Interviewer: The target is an RNA polymerase sigma-70 factor from Prolixibacteraceae: MCCLEGNMADFEQKILNNLRRGDENSLRELFELYYKPLCLFALKFVDSIEQAEDIVQDTFINFWNSRSYNNIHSNIKAYLFSAVRNNALYAIRKESKFRFEEIDNHVQSLIEDELPEDELKNLKELLFKQIEQLPPKGREIFKAIVFENMKYREVAELYGISVNTVKTQYSRSLSKLREFLDVLILLFLP

The starting minibinder, 63 residues long, is: NDDDEEEERMRRQGFMIIVVVLMLIAAASGGKGYTSEDILEFVRKNGTPEDYEIAKRLIERYQ

Co-folded model of the target and the binder:
Amino acid sequence: MCCLEGNMADFEQKILNNLRRGDENSLRELFELYYKPLCLFALKFVDSIEQAEDIVQDTFINFWNSRSYNNIHSNIKAYLFSAVRNNALYAIRKESKFRFEEIDNHVQSLIEDELPEDELKNLKELLFKQIEQLPPKGREIFKAIVFENMKYREVAELYGISVNTVKTQYSRSLSKLREFLDVLILLFLP
Amino acid sequence: NDDDEEEERMRRQGFMIIVVVLMLIAAASGGKGYTSEDILEFVRKNGTPEDYEIAKRLIERYQ
Repeated sequence: MCCLEGNMADFEQKILNNLRRGDENSLRELFELYYKPLCLFALKFVDSIEQAEDIVQDTFINFWNSRSYNNIHSNIKAYLFSAVRNNALYAIRKESKFRFEEIDNHVQSLIEDELPEDELKNLKELLFKQIEQLPPKGREIFKAIVFENMKYREVAELYGISVNTVKTQYSRSLSKLREFLDVLILLFLP
Repeated sequence: NDDDEEEERMRRQGFMIIVVVLMLIAAASGGKGYTSEDILEFVRKNGTPEDYEIAKRLIERYQ
């Protein structure tokens, strides 16, 4: 009987078992597989490529040195994304005076090679749909800030609302789009 | 001033989410009909020069 080579649950369990045996090659495989996606994910929270890379590197160092893999039952992927998110949020809070919203962790283990080809074509449409599905005021505020380069004050005057309302609505729009990105990353990671 | 810099940082975060999603879509398509050049053109039209440089570095590093 042929084995299902693309089964991520079996792959993750084998990686976990090898890590528990102290296999550094399995750590390197995990790093090579997830480094780039984790860095892209970290850029949701920080606006420096160097900072995103530092966060991801520190996450793997802590993962290995603390033997955190002993606490993982399954789903290494979800663990790594949660750890990067937490470290990035900690860095923002420690270095920033502005309010940030906590992003829900919906990272789940998915088998990427099982995705139909037509779902890949629909992801572009899903991006545009997600922007258009934002609440009408939040959508307009997001577009004004991101695509029209308007200042908060200018947007507030345009829509007859407070600057604080602009900040809150923009922050909510960012949170919704970040949730969409989390799902997208899960679907496309190996 | 500091408020202006923080506001620009928040704007850039929103713009970079869009760029990262576009990069993931391009990677998933295997380059069929959507390429790194398409992403950079989008950023050139819709972002700042700094946005473009960041997107170019992202593509160079994570392709």

Where do they meet?

Designer: Binder helix 1 lies along a largely hydrophobic, helical target surface that includes L127, F142, V146, Y170, L181 and L184. Binder helix 2 touches target F147, and helix 3 reaches target L43, I49 and E53. The structures, and every judgment of whether binding rises, falls or holds, are computed rather than measured.

Interviewer: What does M10L/R11Y do in helix 1?

Designer: It comes out far behind in the prediction. Originally, binder M10 touches target F98 and Y170, and binder R11 rests against target I145. The variant has no reliable placement, so contacts cannot explain the loss.

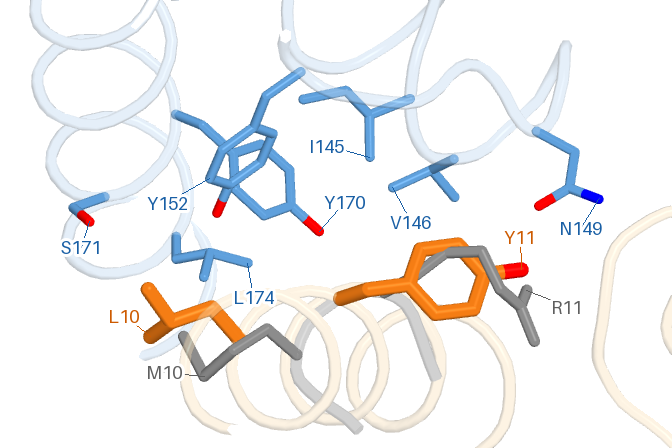
M10L/R11Y near target I145 and Y170, with old side chains gray, new ones orange and target residues blue. These views use one predicted model apiece and draw its polar contacts as dashes; the text goes by what most predictions agree on, which may be fewer bonds.

Interviewer: And V20E/L24V, farther along that helix?

Designer: Predicted affinity is much higher, and this becomes the parent sequence, the base for further replacements. Binder position 20 keeps target L181 but leaves L40, while position 24 trades target I185 for L184 and L189. The binder shifts, losing contacts with target F98 and bringing its own I17 against target L174 and L177. That reseating may improve the hydrophobic fit, though neither replacement can be credited alone.

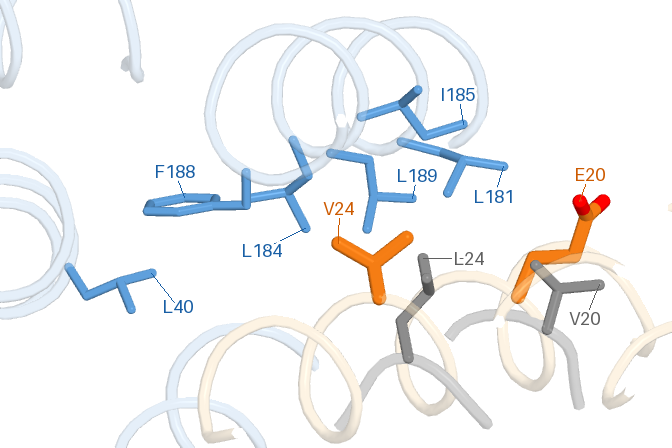
V20E/L24V with target L40, L181, L184, I185 and L189.

Interviewer: How about larger aromatics in helix 1, F15W/I17F?

Designer: The variant ranks lower than the parent sequence. The tryptophan keeps target V146, hydrogen-bonds to its backbone and adds target F147. Binder position 17, however, gives up target L174 and R178 while gaining F180. Isoleucine may suit that helical surface better than a rigid ring.

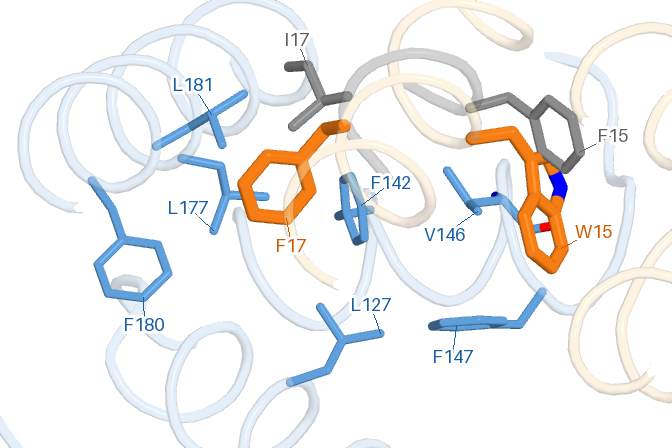
F15W/I17F with target V146, F147, L177 and F180.

Interviewer: What about M10W/Q13F, in the same helix?

Designer: That is a predicted loss. Binder position 10 keeps its packing and backbone hydrogen bond with target Y170 and adds L174, which position 13 only grazes before and after. These contacts offer no clear reason for the decline.

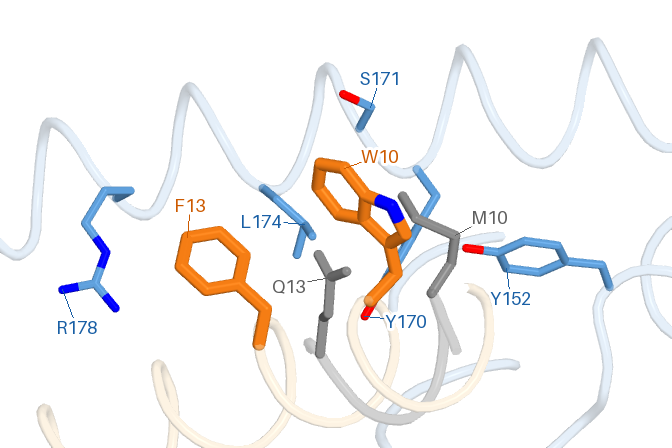
M10W/Q13F with target Y170, L174 and R178.

Interviewer: And R11H/Y34W, pairing helix 1 with the following loop?

Designer: Predicted affinity decreases sharply. The histidine stays on target I145 and forms hydrogen bonds to its backbone and to target N149, while the tryptophan gives the loop a contact with target L120. But position 11 loses its backbone hydrogen bond to target Y170, and binder F15 and L22 leave target V146 and L127. Those losses may outweigh the additions.

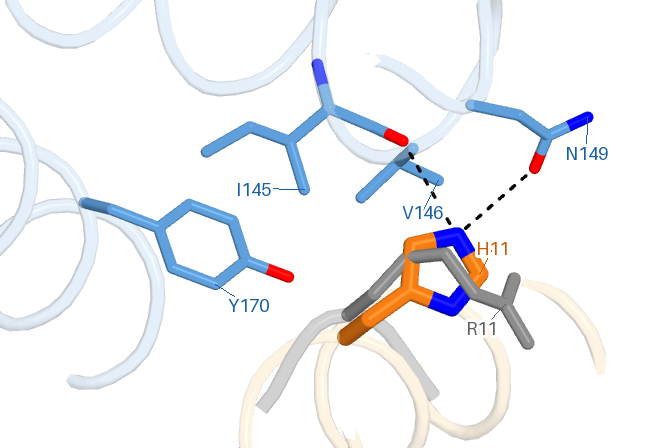
R11H with target I145, N149 and Y170.

Interviewer: What happens with G14V/F42W, in helices 1 and 2?

Designer: It ranks far lower, with no dependable bound structure. In the parent sequence, binder G14 lies just within reach of target F142, V146, Y170 and L174, and binder F42 brushes target F147. Glycine may permit a close approach that valine obstructs, although the tryptophan could also contribute.

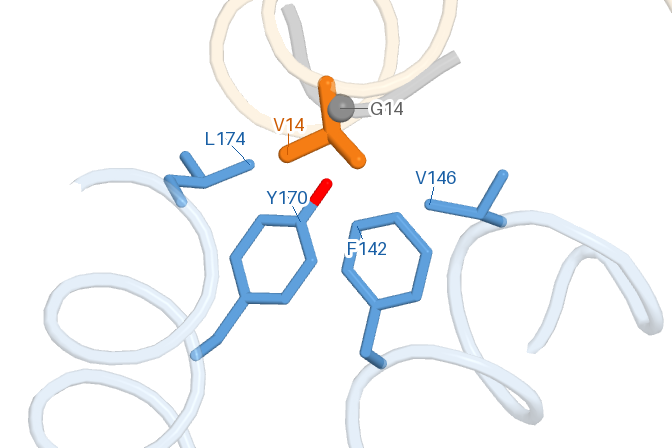
G14V laid onto the parent pose, with target F142, V146, Y170 and L174.

Interviewer: How does E7L/I25F, toward opposite ends of helix 1, fare?

Designer: It brings a large predicted loss. The leucine keeps target K151 and Y152 and adds I145, but lacks glutamate's hydrogen bond to the Y152 backbone. The phenylalanine keeps target L123 and adds L184. Losing that bond and a negative charge beside lysine may be costly, or the ring may fit poorly.

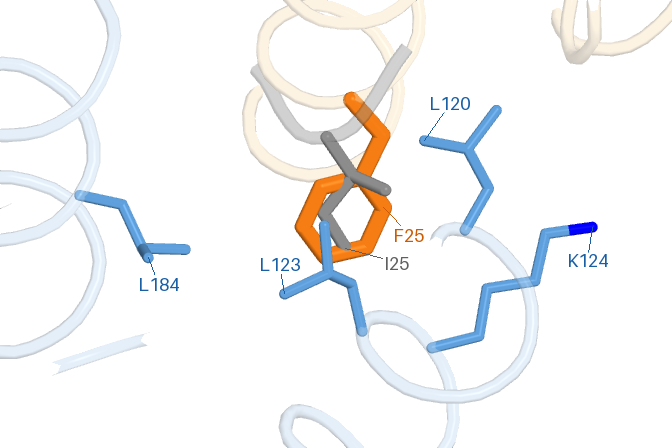
I25F with target L123 and L184.

Interviewer: And A27K/Y34I, in helix 1 and the loop?

Designer: Predicted affinity is essentially unchanged, so the parent sequence stays. The binder shifts, the lysine rests on target L189, which alanine only grazes, and the isoleucine reaches target K124, where tyrosine has no steady partner. Added contacts need not mean a predicted gain.

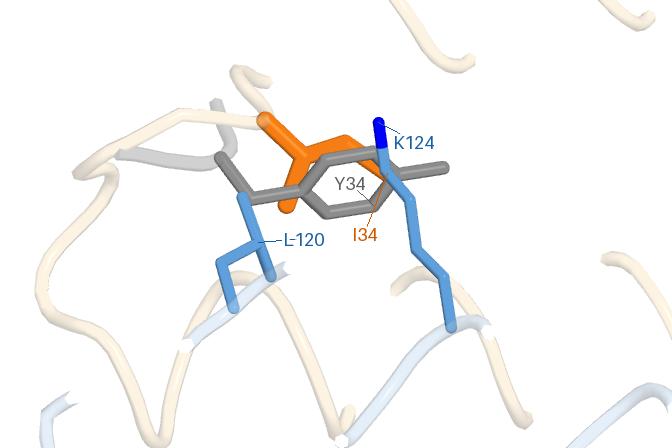
Y34I with target L120 and K124.

Interviewer: What about smaller side chains in those segments, F15A/Y34D?

Designer: Predicted affinity is much lower. The alanine retains little of phenylalanine's contact with target V146, and binder position 34 has no lasting contact either way. Lost hydrophobic packing is the likelier cause, despite a new hydrogen bond from binder R11 to target N149, but aspartate could also disturb the loop.

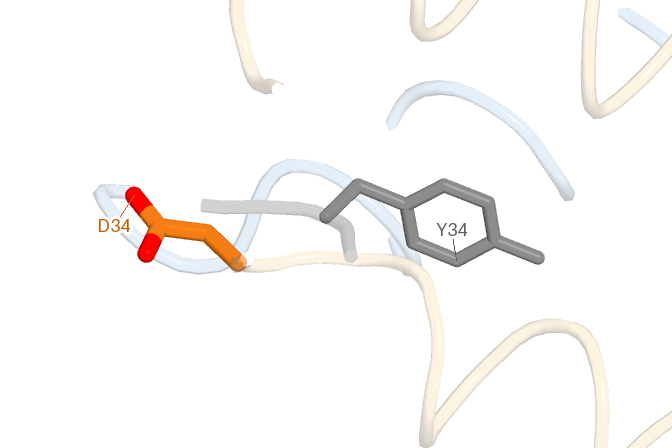
Y34D, with the old binder laid onto the new pose and no target residue close enough to draw.

Interviewer: What does V21S/G33A do, again in helix 1 and the loop?

Designer: It comes out ahead in the prediction and becomes the parent sequence. The serine keeps target L127 but gives up valine's contacts with target F180, L181 and L184. The alanine newly skims target E117, and binder S29 gains target L120. Alanine might steady the loop, but the contacts do not readily explain the gain.

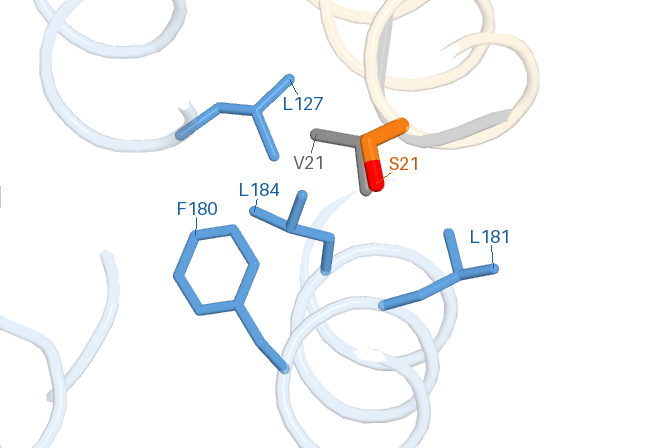
V21S with target L127, F180, L181 and L184.

Interviewer: And R11F/G14F in helix 1?

Designer: This variant falls far behind in the prediction and cannot be placed reliably. In the parent sequence, binder R11 lies against target I145, and binder G14 faces target F142, V146, Y170 and L174. As with valine, crowding at position 14 is plausible, but neither variant isolates it.

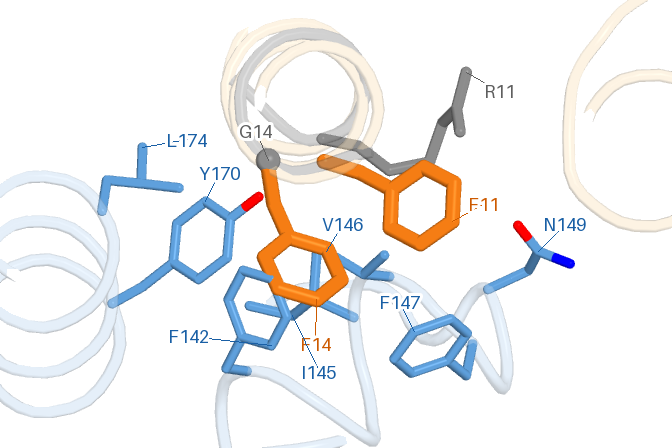
R11F/G14F laid onto the parent pose, with target F142, I145, V146 and Y170.

Interviewer: How about I18V/F42Y, in helices 1 and 2?

Designer: It ranks about level and is not carried forward. Binder position 18 keeps target L127 and F142 while exchanging I131 for F147. The tyrosine keeps phenylalanine's light touch on target F147, though not on F128. Both replacements are conservative, which may be why the pair is tolerated.

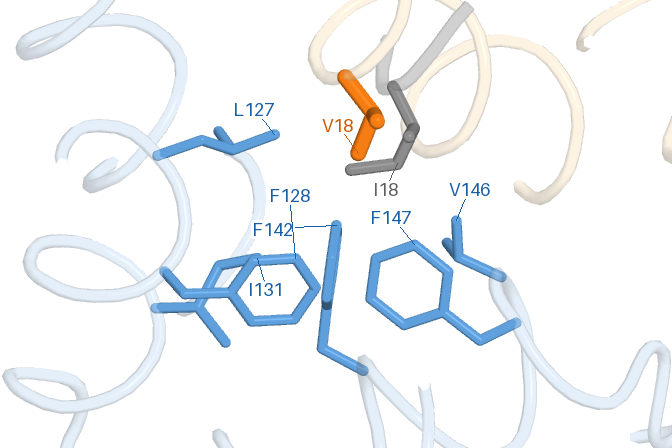
I18V with target L127, I131, F142 and F147.

Interviewer: And A28P/F42L, in those same helices?

Designer: Predicted affinity decreases steeply. The proline still meets target F188, but the leucine loses the light contacts with target F128 and F147. The binder shifts, and its S29 leaves target L120. Proline lacks the backbone hydrogen that helices rely on, so it may distort the end of helix 1; the missing ring could matter too.

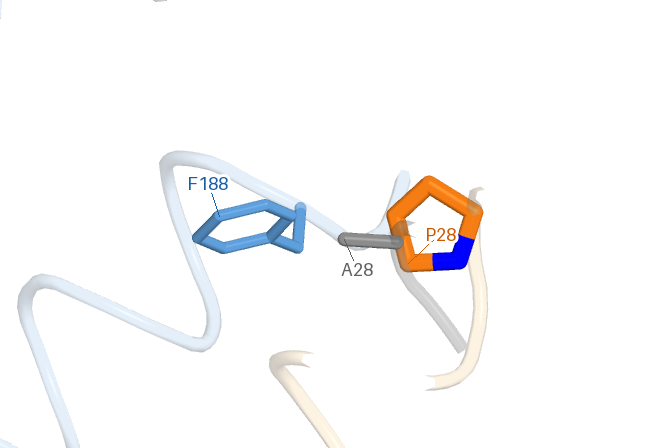
A28P beside target F188, with the old binder laid onto the new pose.

Interviewer: What comes of F15M/E20A in helix 1?

Designer: It ranks lower. The methionine keeps target V146 and adds F147, and the alanine keeps target L181. Binder R12 gains a salt bridge to target D47, and binder L58 reaches target L43 and I49. Meanwhile binder I17 loses target L174 and L181, and binder I18 loses target I131. Packing along the middle of helix 1 may be worth more than those additions.

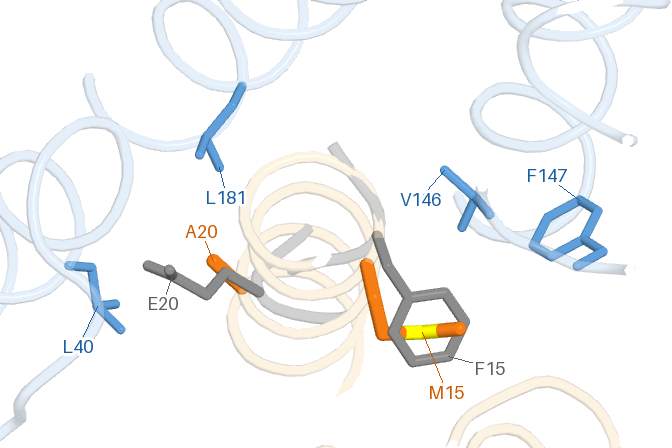
F15M/E20A with target V146, F147 and L181, the old binder laid onto the new pose.

Interviewer: And F15M/L22M, also in helix 1?

Designer: Predicted affinity increases, making this the parent sequence. Binder M15 keeps target V146, while binder M22 touches target L127 more lightly than leucine does. Binder I25 gains target L184, binder K32 takes over from S29 on target L120, and binder Y34 hydrogen-bonds to the target K124 backbone, although binder I17 loses target L181. A better-seated loop may explain the gain. Since F15M appears in both a predicted loss and a predicted gain, its partner replacement seems to matter.

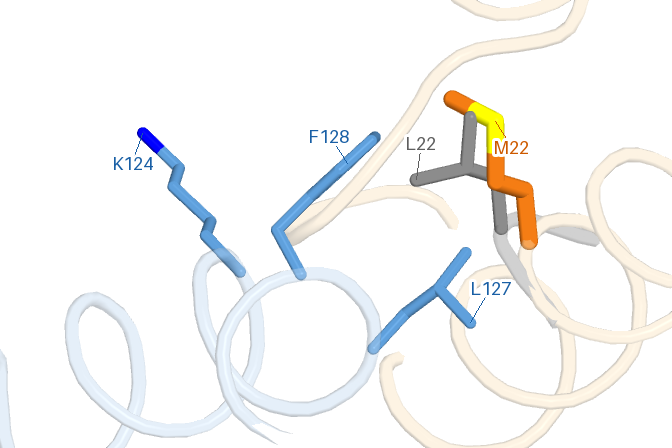
L22M with target K124, L127 and F128.

Interviewer: Which sequence ranks highest overall?

Designer: That one, far ahead of the start in the prediction and with a confidently modelled interface. It carries F15M/V20E/S21 in place of V21, along with L22M/L24V/G33A: NDDDEEEERMRRQGMMIIVESMMVIAAASGGKAYTSEDILEFVRKNGTPEDYEIAKRLIERYQ

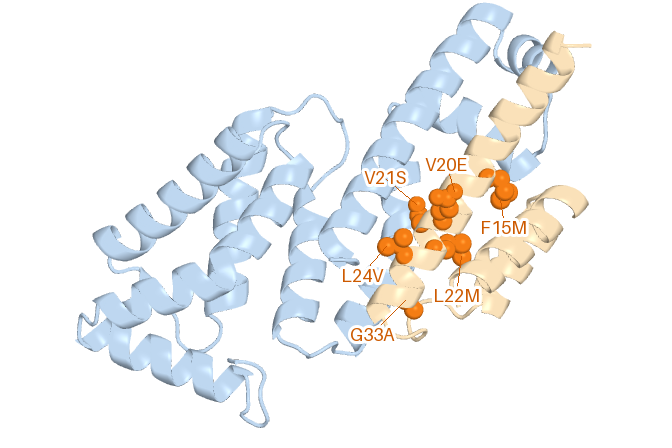
The whole final complex, with the target pale blue, the binder pale orange and side chains that differ from the start as orange spheres.

Interviewer: So what does this target want from a binder?

Designer: The predictions favor a helix with medium-sized or small hydrophobic side chains: binder M15 on target V146, I17 on target L174 and L177, I18 on target L127 and F142, and V24, I25 and A28 across target L123, L184 and F188. They favor hydrogen bonds at one end, from binder E7 to target Y152, R11 to target N149, Q13 to target R178, and the backbone of M10 and R11 to target Y170. Polar binder E20 and S21 are accommodated, the loop rests on target L120 and K124, and aromatic binder F42 covers target F128 and F147.

They disfavor variants that enlarge binder G14, replace its E7 or R11, shrink position 15 to alanine, put rings at 17 or 25, or place proline at 28. Each of those replacements comes paired with another, so these cautions remain inferences.